User: The target is a polymerase beta nucleotidyltransferase domain-containing protein from the Bacteroidota/Chlorobiota group.

Its sequence, possibly a single domain, is: MNEFGITDSHLHIIRSIFKQYQAINKVLIYGSRAKGNYSERSDVDLVICDTTFDRKTIGKILLAINNSDFPYTVDLQIMENIKNKNLQEHIKRVGKEFYTKM

The starting 76-residue minibinder is: MNDDDYELLAIVKIGNRSYYLYYVDDPDEGPGMVIVFLEIYKEDENGLFLIKTRAARMPKSSLEEYKKKVIKKILQ

Folding the sequences together gives this model.
């Protein structure tokens, strides 16, 4: 169980999905699990950095996560698509590394 | 939005949140298959921004029942 309330086995599932997308190099976690004030039912709030995708591809990533053994609901955003200053500042303040391509 | 092949199913607005339900054809998964999206936006002093995306795959024939279920859940 890591600081975000996710086991290593569950982390390997979702990170393996991200690894299938060559354009994904960095994903940050934000929201309650990054702040440490989460519950078991809290969403996993993720943002993909340094690339973008169309809606269909974002949907396919979400569907792959949903069809896996990853037990938490994932909210996925694209950093480049976020134009709201409050959300940008929140992610800068609390965002932590979740996935980095080696 | 730059995706020209999506179809809007519903828009629901409650307070400072807007819920967009739409689909795209996903024929690689079989004839008549679609991906349905629920996008949830919030409005603040800096405008409207996406806070949540959900996706589901289903036959196109299931869209109307799924739409009713999602709208019912939003409105409760």
């Amino acid at each position: 169980m890591n600081e975000f309330g996710i086991t290593d086995s569950h982390l390997h599932i979702i990170r393996s999905i991200f690894k299938q997308y060559q354009a994904i190099n960095k994903v940050l976690i934000y929201g309650s699990r990054a702040k440490g004030n989460y519950s078991e039912r809290s969403d996993v709030d993720l943002v993909i950095c340094d690339t973008t995708f169309d809606r269909k591809t974002i949907g396919k990533i979400l569907l792959a996560i949903n069809n896996s053994d990853f037990p938490y609901t994932v909210d996925l955003q694209i950093m480049e698509n976020i134009k709201n200053k409050n959300l940008q500042e929140h992610i800068k303040r609390v965002g932590k590394e979740f996935y980095t391509k080696m | 939005m730059n995706d020209d092949d999506y179809e809007l199913l519903a828009i629901v607005k409650i307070g400072n949140r807007s819920y967009y339900l739409y689909y795209v054809d996903d024929p690689d998964e079989g004839p008549g298959m679609v991906i349905v999206f629920l996008e949830i936006y919030k409005e603040d002093e800096n405008g409207l921004f996406l806070i949540k995306t959900r996706a589901a795959r289903m036959p196109k024939s299931s869209l109307e029942e799924y739409k009713k279920k999602v709208i019912k859940k939003i409105l409760q």

What is the site like?

Reply: It includes a helical stretch of the target from R55 to N66, a strand carrying D75 and Q77, the nearby loop residue D43, and a patch from N84 to L87. The binder meets it mainly with strands and loops. All structures and binding effects here come from computer models, not measurements. Each variant is compared with the parent, the best design up to that point.

User: Binder Y41, on strand 3, only grazes target R55. What does Y41V do?

Reply: The predicted effect is positive, and this variant becomes the parent. V41 has no stable target contact. Elsewhere, binder N46 gains contacts with target K85 and N86, and binder L50 with target Q77, while binder E39 loses its salt bridge to target R55. Any benefit seems indirect.

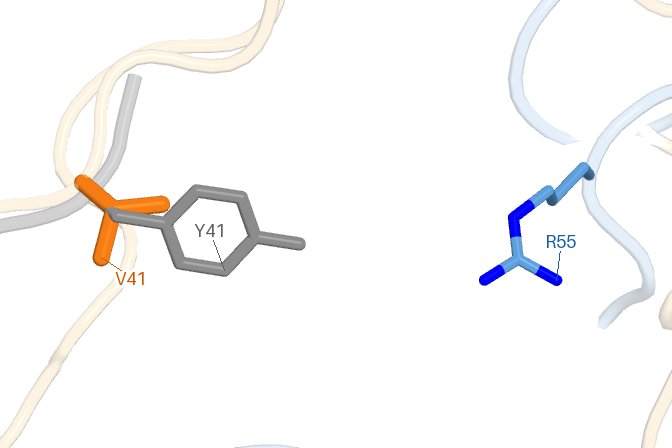
Y41V beside target R55, with the old side chain gray, the new one orange and target residues blue. Dashes in these pictures mark polar contacts in a single prediction; a bond that most other predictions lack is treated as absent in the text.

User: Binder F49, on strand 4, rests against target N84 and L87. What about F49H?

Reply: The modelled interaction gets much weaker, and no reliable binding arrangement emerges. Histidine is smaller and more polar, so it probably makes a poor partner for the target's leucine.

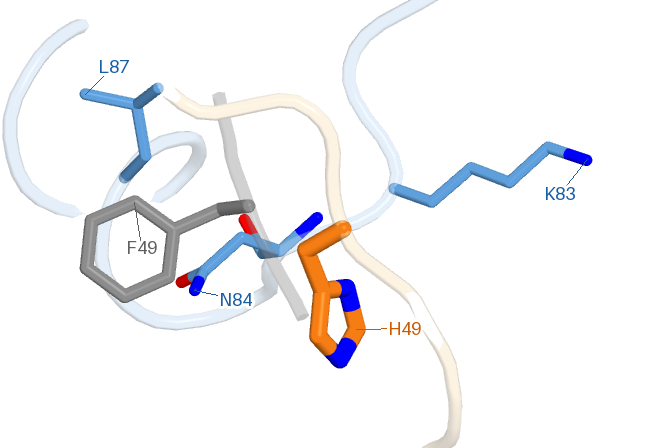
F49H with target K83, N84 and L87.

User: Binder loop residue N46 touches target K85 and hydrogen-bonds to N86. How does N46D fare?

Reply: The predicted effect is neutral, so the parent stays. D46 still touches target K85 and now hydrogen-bonds to its backbone, and binder E39 regains its salt bridge to target R55. One hydrogen bond may simply replace another.

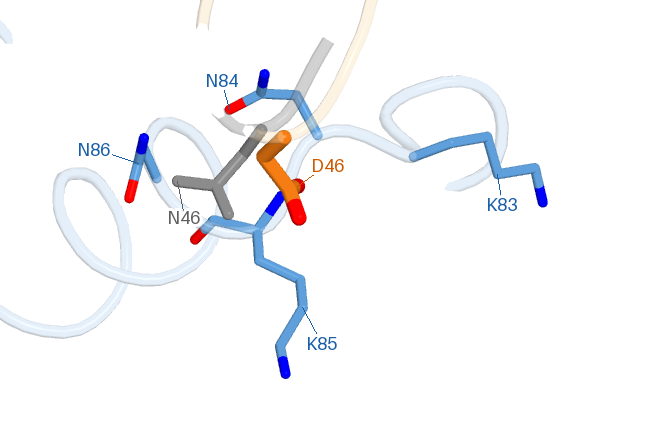
N46D with target K83 through N86.

User: On strand 4, binder K52 forms a salt bridge with target D43 and lies against D75. And K52M?

Reply: This variant is expected to be a weaker binder. M52 hardly reaches either aspartate, though binder D4 gains a hydrogen bond to the backbone of target K56. Methionine has a similar length but no charge, which likely matters beside two acidic residues.

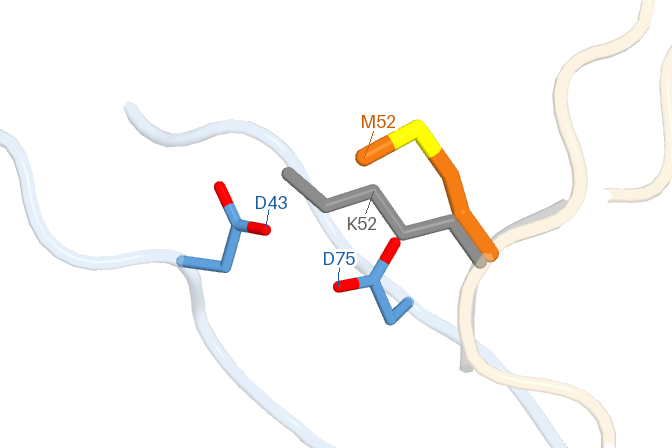
K52M with target D43 and D75.

User: Binder Y6, in the N-terminal loop, leans on target R55. What happens with Y6A?

Reply: The modelled interaction is about as strong as before, and the parent is kept. A6 only brushes the arginine, suggesting that the ring contributes little.

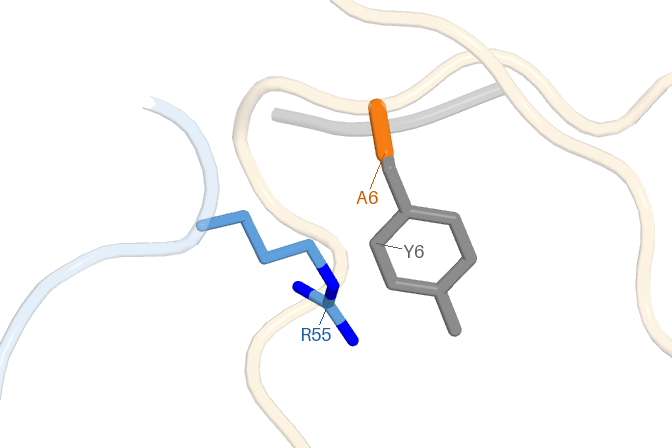
Y6A with target R55.

User: Binder L50, on strand 4, touches target Q77 and makes a backbone hydrogen bond to it. Does L50M matter?

Reply: There is no real change in predicted binding, so leucine stays. M50 keeps both contacts, as makes sense for a similar nonpolar side chain and a bond made through the backbone.

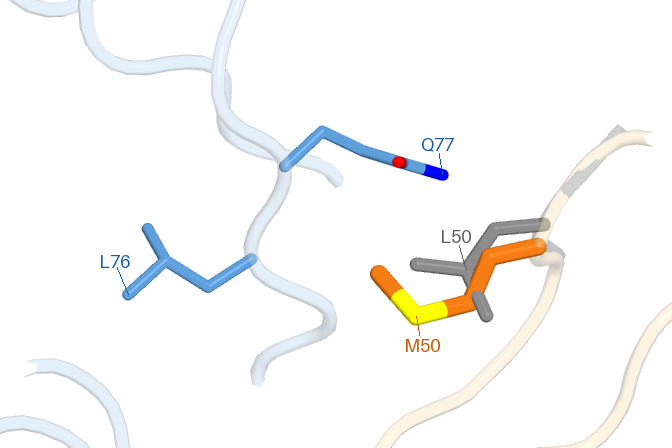
L50M with target L76 and Q77.

User: Binder L48, early in strand 4, just skims target N84. What about L48V?

Reply: The predicted effect is negative. V48 skims the same residue, but binder E45 loses its hydrogen bond to target N86, and binder N46 comes off target K85. Valine branches close to the backbone and may reshape the preceding loop.

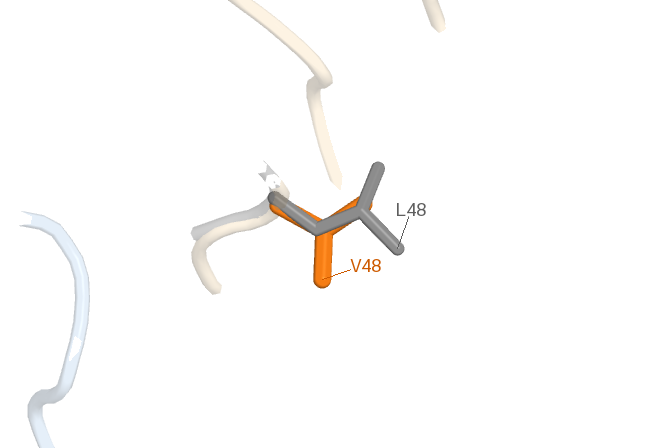
L48V, with no target residue near enough to draw.

User: Binder D4, in the N-terminal loop, forms a salt bridge with target R55. How does D4E do?

Reply: It is expected to bind about as well as the parent and is not adopted. E4 makes no lasting target contact, so that salt bridge appears dispensable.

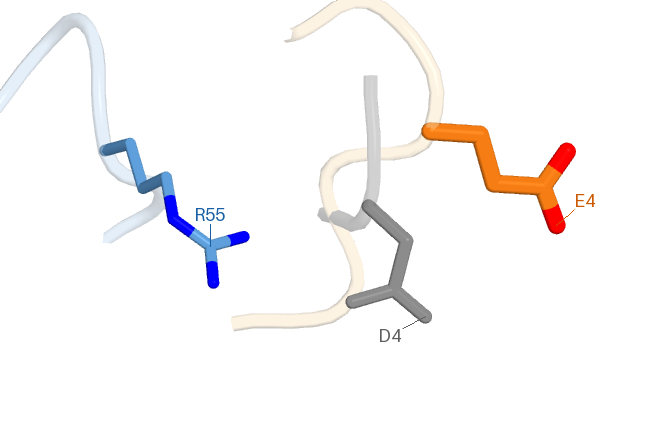
D4E with target R55.

User: Back at binder F49, against target N84 and L87, what does F49M do?

Reply: Modelled strength holds level, and phenylalanine stays. M49 touches both residues, although binder E45 loses its hydrogen bond to target N86. Set beside histidine, this suggests that nonpolar bulk matters more than a ring.

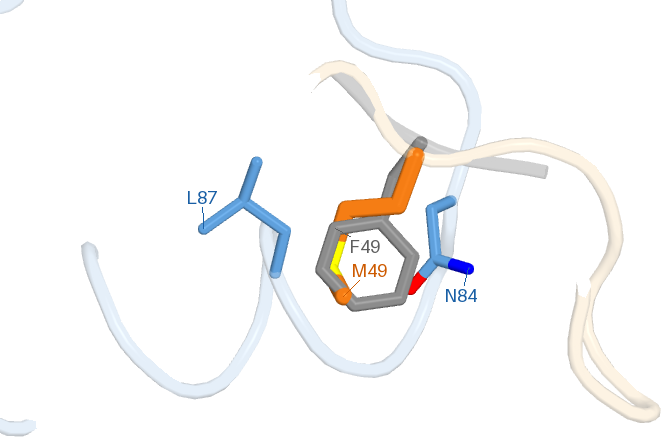
F49M with target N84 and L87.

User: Suppose Y6A, Y22V and N46D come together. Binder Y6 and strand 2's Y22 lie against target R55, and binder N46 contacts target K85 and N86.

Reply: The modelled interaction gets stronger, and all three pass into the new parent. A6 and V22 both touch target R55, while D46 hydrogen-bonds to the backbone of target K85. Binder D25 gains a backbone hydrogen bond to target K56, and binder E39 a salt bridge to target R55. Smaller side chains may let this edge settle closer. Y6A and N46D are neutral singly, but without Y22V alone, its effect cannot be separated from that of the combination.

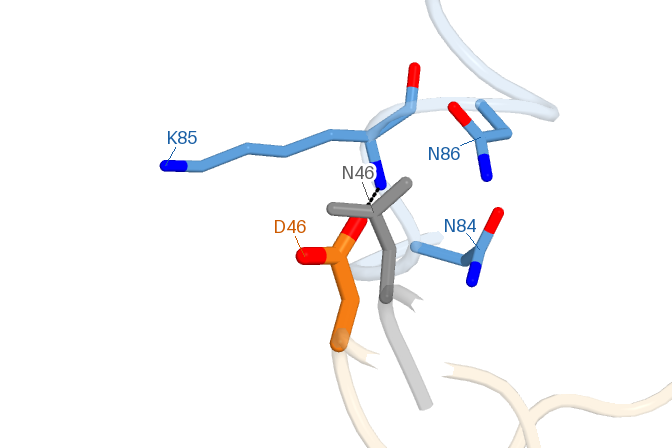
N46D with target N84, K85 and N86.

User: Binder R54, on strand 4, forms salt bridges with target D43 and D75 and touches T73. What about R54N?

Reply: The predicted effect is strongly negative, leaving no trustworthy model of the complex. Asparagine presumably lacks the charge and reach to engage both aspartates.

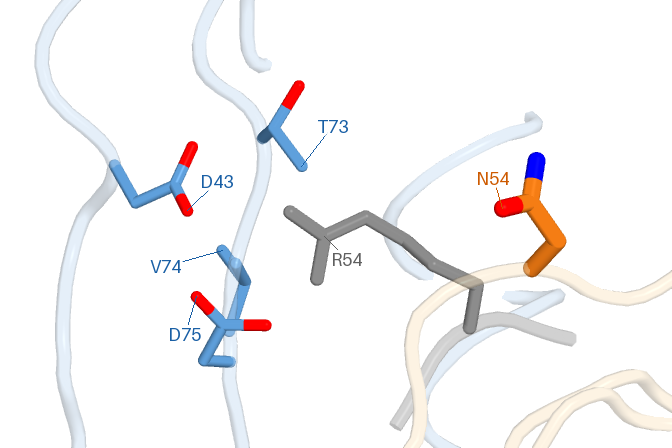
R54N laid onto the parent's pose, with target D43, T73, V74 and D75.

User: How about D28E, L48P and A55V together? Binder loop residue D28 pairs with target K60, binder L48 has no stable contact, and binder A55, on strand 4, sits against target L62 and L63.

Reply: This variant is expected to be a much weaker binder. E28 loses the salt bridge, P48 grazes target K83, and V55 still meets both leucines. Binder P27 gains contact with target K56, but binder A6 and D25 lose their contacts with target R55 and K56. Valine might crowd the helix, though this variant alone cannot assign blame.

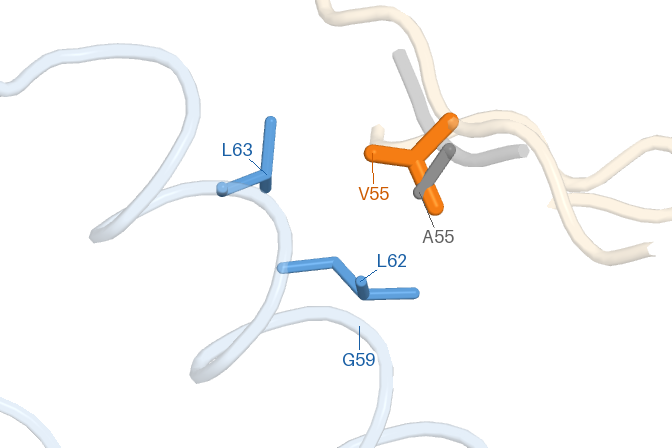
A55V with target G59, L62 and L63.

User: Consider F49Y, R54H and R57T, all on strand 4. Binder F49 touches target N84, binder R54 bridges target D43 and D75, and binder R57 touches target L63.

Reply: The modelled interaction gets weaker. Y49 stays against target N84, but H54 holds no target residue and T57 scarcely reaches target L63. Binder D25 also loses its bond to target K56. The missing salt bridges are a plausible cause, consistent with R54N, although the substitutions are not separated.

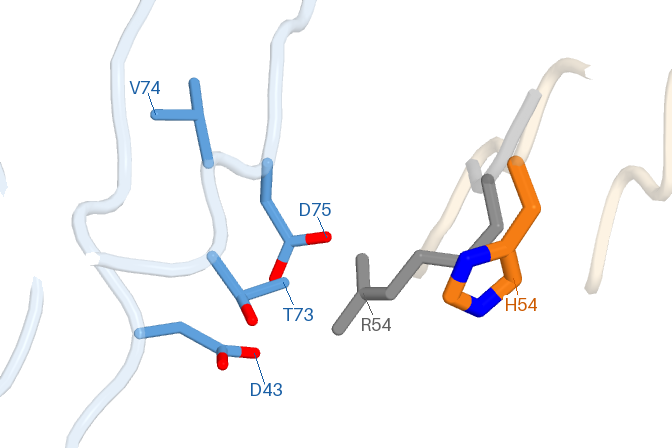
R54H with target D43, T73, V74 and D75.

User: And V22M, D46N and F49Y? Binder V22 touches target R55, binder D46 bonds to the backbone of target K85, and binder F49 touches target N84.

Reply: Together their predicted effect is neutral, so the parent stands. M22 keeps contact with target R55, though binder A6 loses it. N46 contacts target K85 and N86, and Y49 meets target N84 and L87. Tyrosine seems acceptable here, perhaps because it retains a large nonpolar ring.

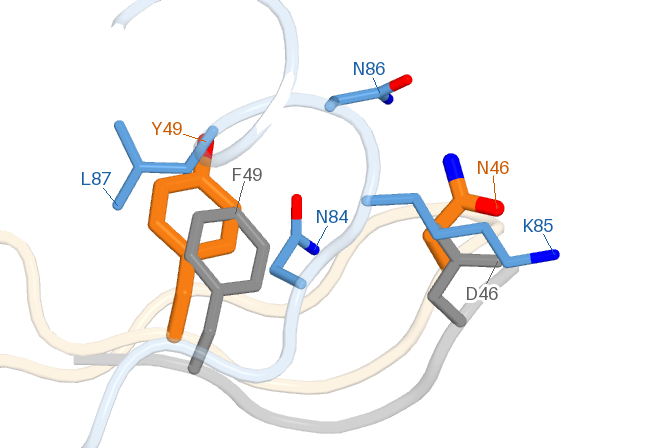
D46N and F49Y with target N84 through L87.

User: Binder D4 now has no regular target contact, and binder A6 touches target R55. What do D4I and A6I do together?

Reply: A much weaker binder is expected, with no dependable placement on the target. The old contacts do not explain this. Two branched, greasy side chains may disturb the loop or suit its charged surroundings poorly, but their separate effects are unknown.

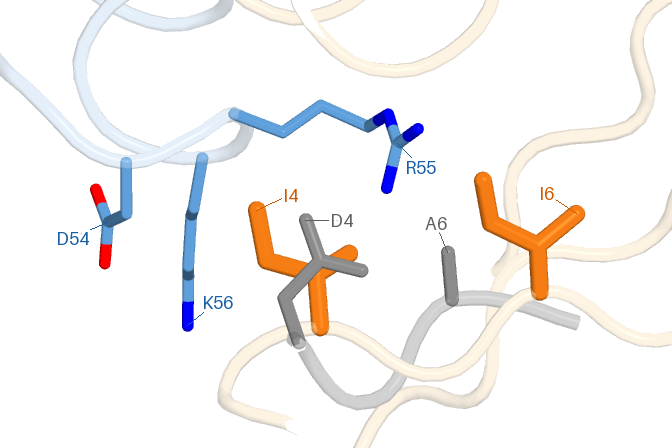
A6I and D4I laid onto the parent's pose, with target D54, R55 and K56.

User: What about E39Q, L50M and R54T? Binder E39, on strand 3, pairs with target R55, binder L50 holds target Q77, and binder R54 pairs with target D43 and D75.

Reply: The predicted effect is large and negative. Q39 and M50 lose their contacts, and T54 only brushes target L62. Binder I51 takes over the backbone bond to target Q77, suggesting that the strand slips, and binder D25 and D44 lose hydrogen bonds. L50M is neutral alone on an earlier parent, so the lost charges are the likelier cause.

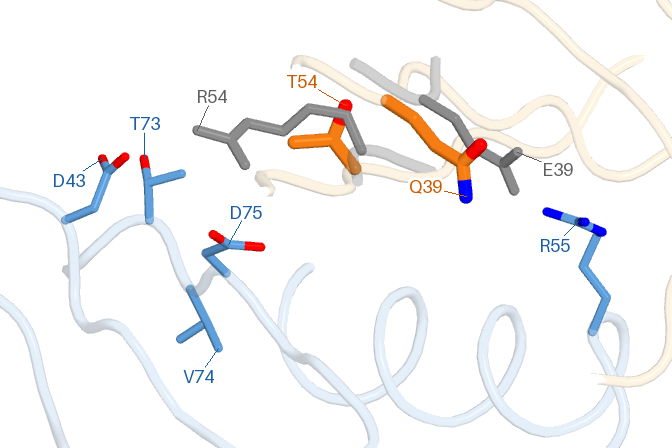
R54T and E39Q with target D43, R55, T73, V74 and D75.

User: What happens with just D28E and L48P? Binder D28 forms a salt bridge with target K60, and binder L48 has no consistent contact.

Reply: The predicted effect is positive, making this the parent. E28 keeps the salt bridge, and P48 grazes target N84. Binder G47 gains a backbone hydrogen bond to target N84, and binder F49 gains contact with target L87. Proline may hold the loop in a useful shape where valine does not, though D28E could contribute too.

The earlier, much poorer variant differs from this one only by A55V. That isolates the valine as harmful in this setting, probably through crowding against the target's leucines.

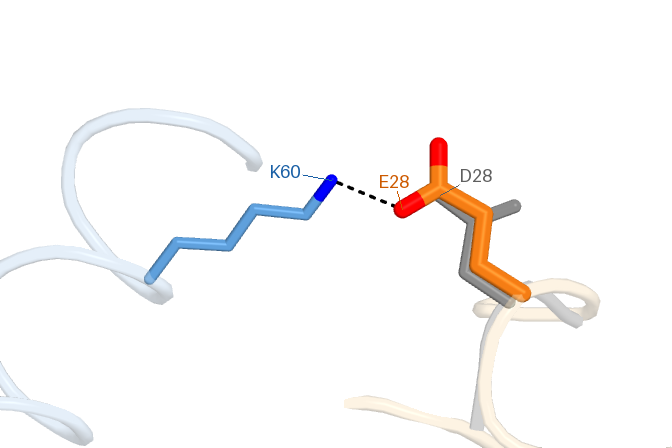
D28E with target K60.

User: Binder V41 has no stable target contact. What does reverting it with V41Y do?

Reply: The modelled interaction is essentially unchanged, and valine stays. Y41 makes no stable contact either. Binder D46 shifts from target N86 to N84 and the K85 backbone, and binder F49 leaves target L87. Valine's earlier advantage evidently depends on the surrounding sequence, in a way the contacts do not explain.

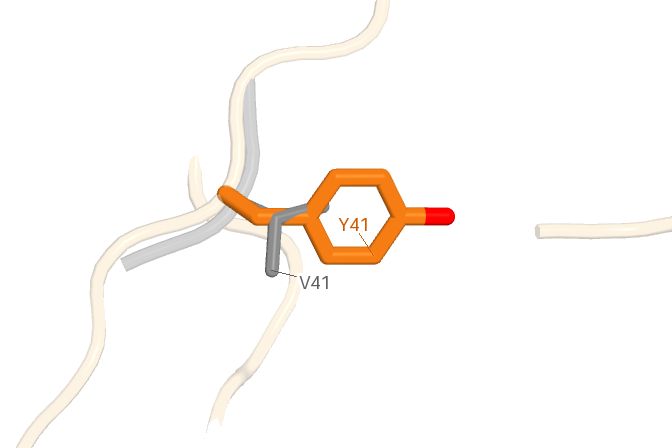
V41Y, with no target residue near enough to draw.

User: Which design is best overall?

Reply: The one carrying Y6A, Y22V, D28E, Y41V, N46D and L48P. It has a confidently modelled interface and is expected to be a much stronger binder than the start.

Its sequence is: MNDDDAELLAIVKIGNRSYYLVYVDDPEEGPGMVIVFLEIVKEDEDGPFLIKTRAARMPKSSLEEYKKKVIKKILQ

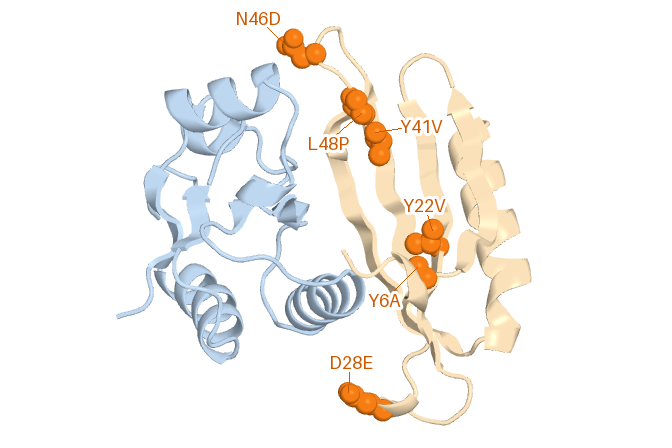
The final complex, with the target pale blue, the binder pale orange and side chains that differ from the start as orange spheres.

User: What does this target want from a binder?

Reply: The predictions favor a well-seated strand 4, with binder K52 and R54 presenting long, positive side chains to the target's D43 and D75 patch. Binder position 49 needs a bulky, mostly nonpolar residue against target N84 and L87. Position 50 supplies a backbone hydrogen bond to target Q77, and position 55 does best with a small alanine against target L62 and L63.

Around that core, the favored design sets acidic binder residues 26, 28 and 39 against target K56, K60 and R55, respectively, though their charges are not tested singly. Its polar loop residues 44 and 46 meet target N84 through N86. Small residues at binder positions 6 and 22 and proline at 48 are favored as parts of combinations.

The predictions argue against removing the charge at binder position 52 or 54, histidine at 49, valine at 48 or 55, and isoleucines at 4 and 6 together.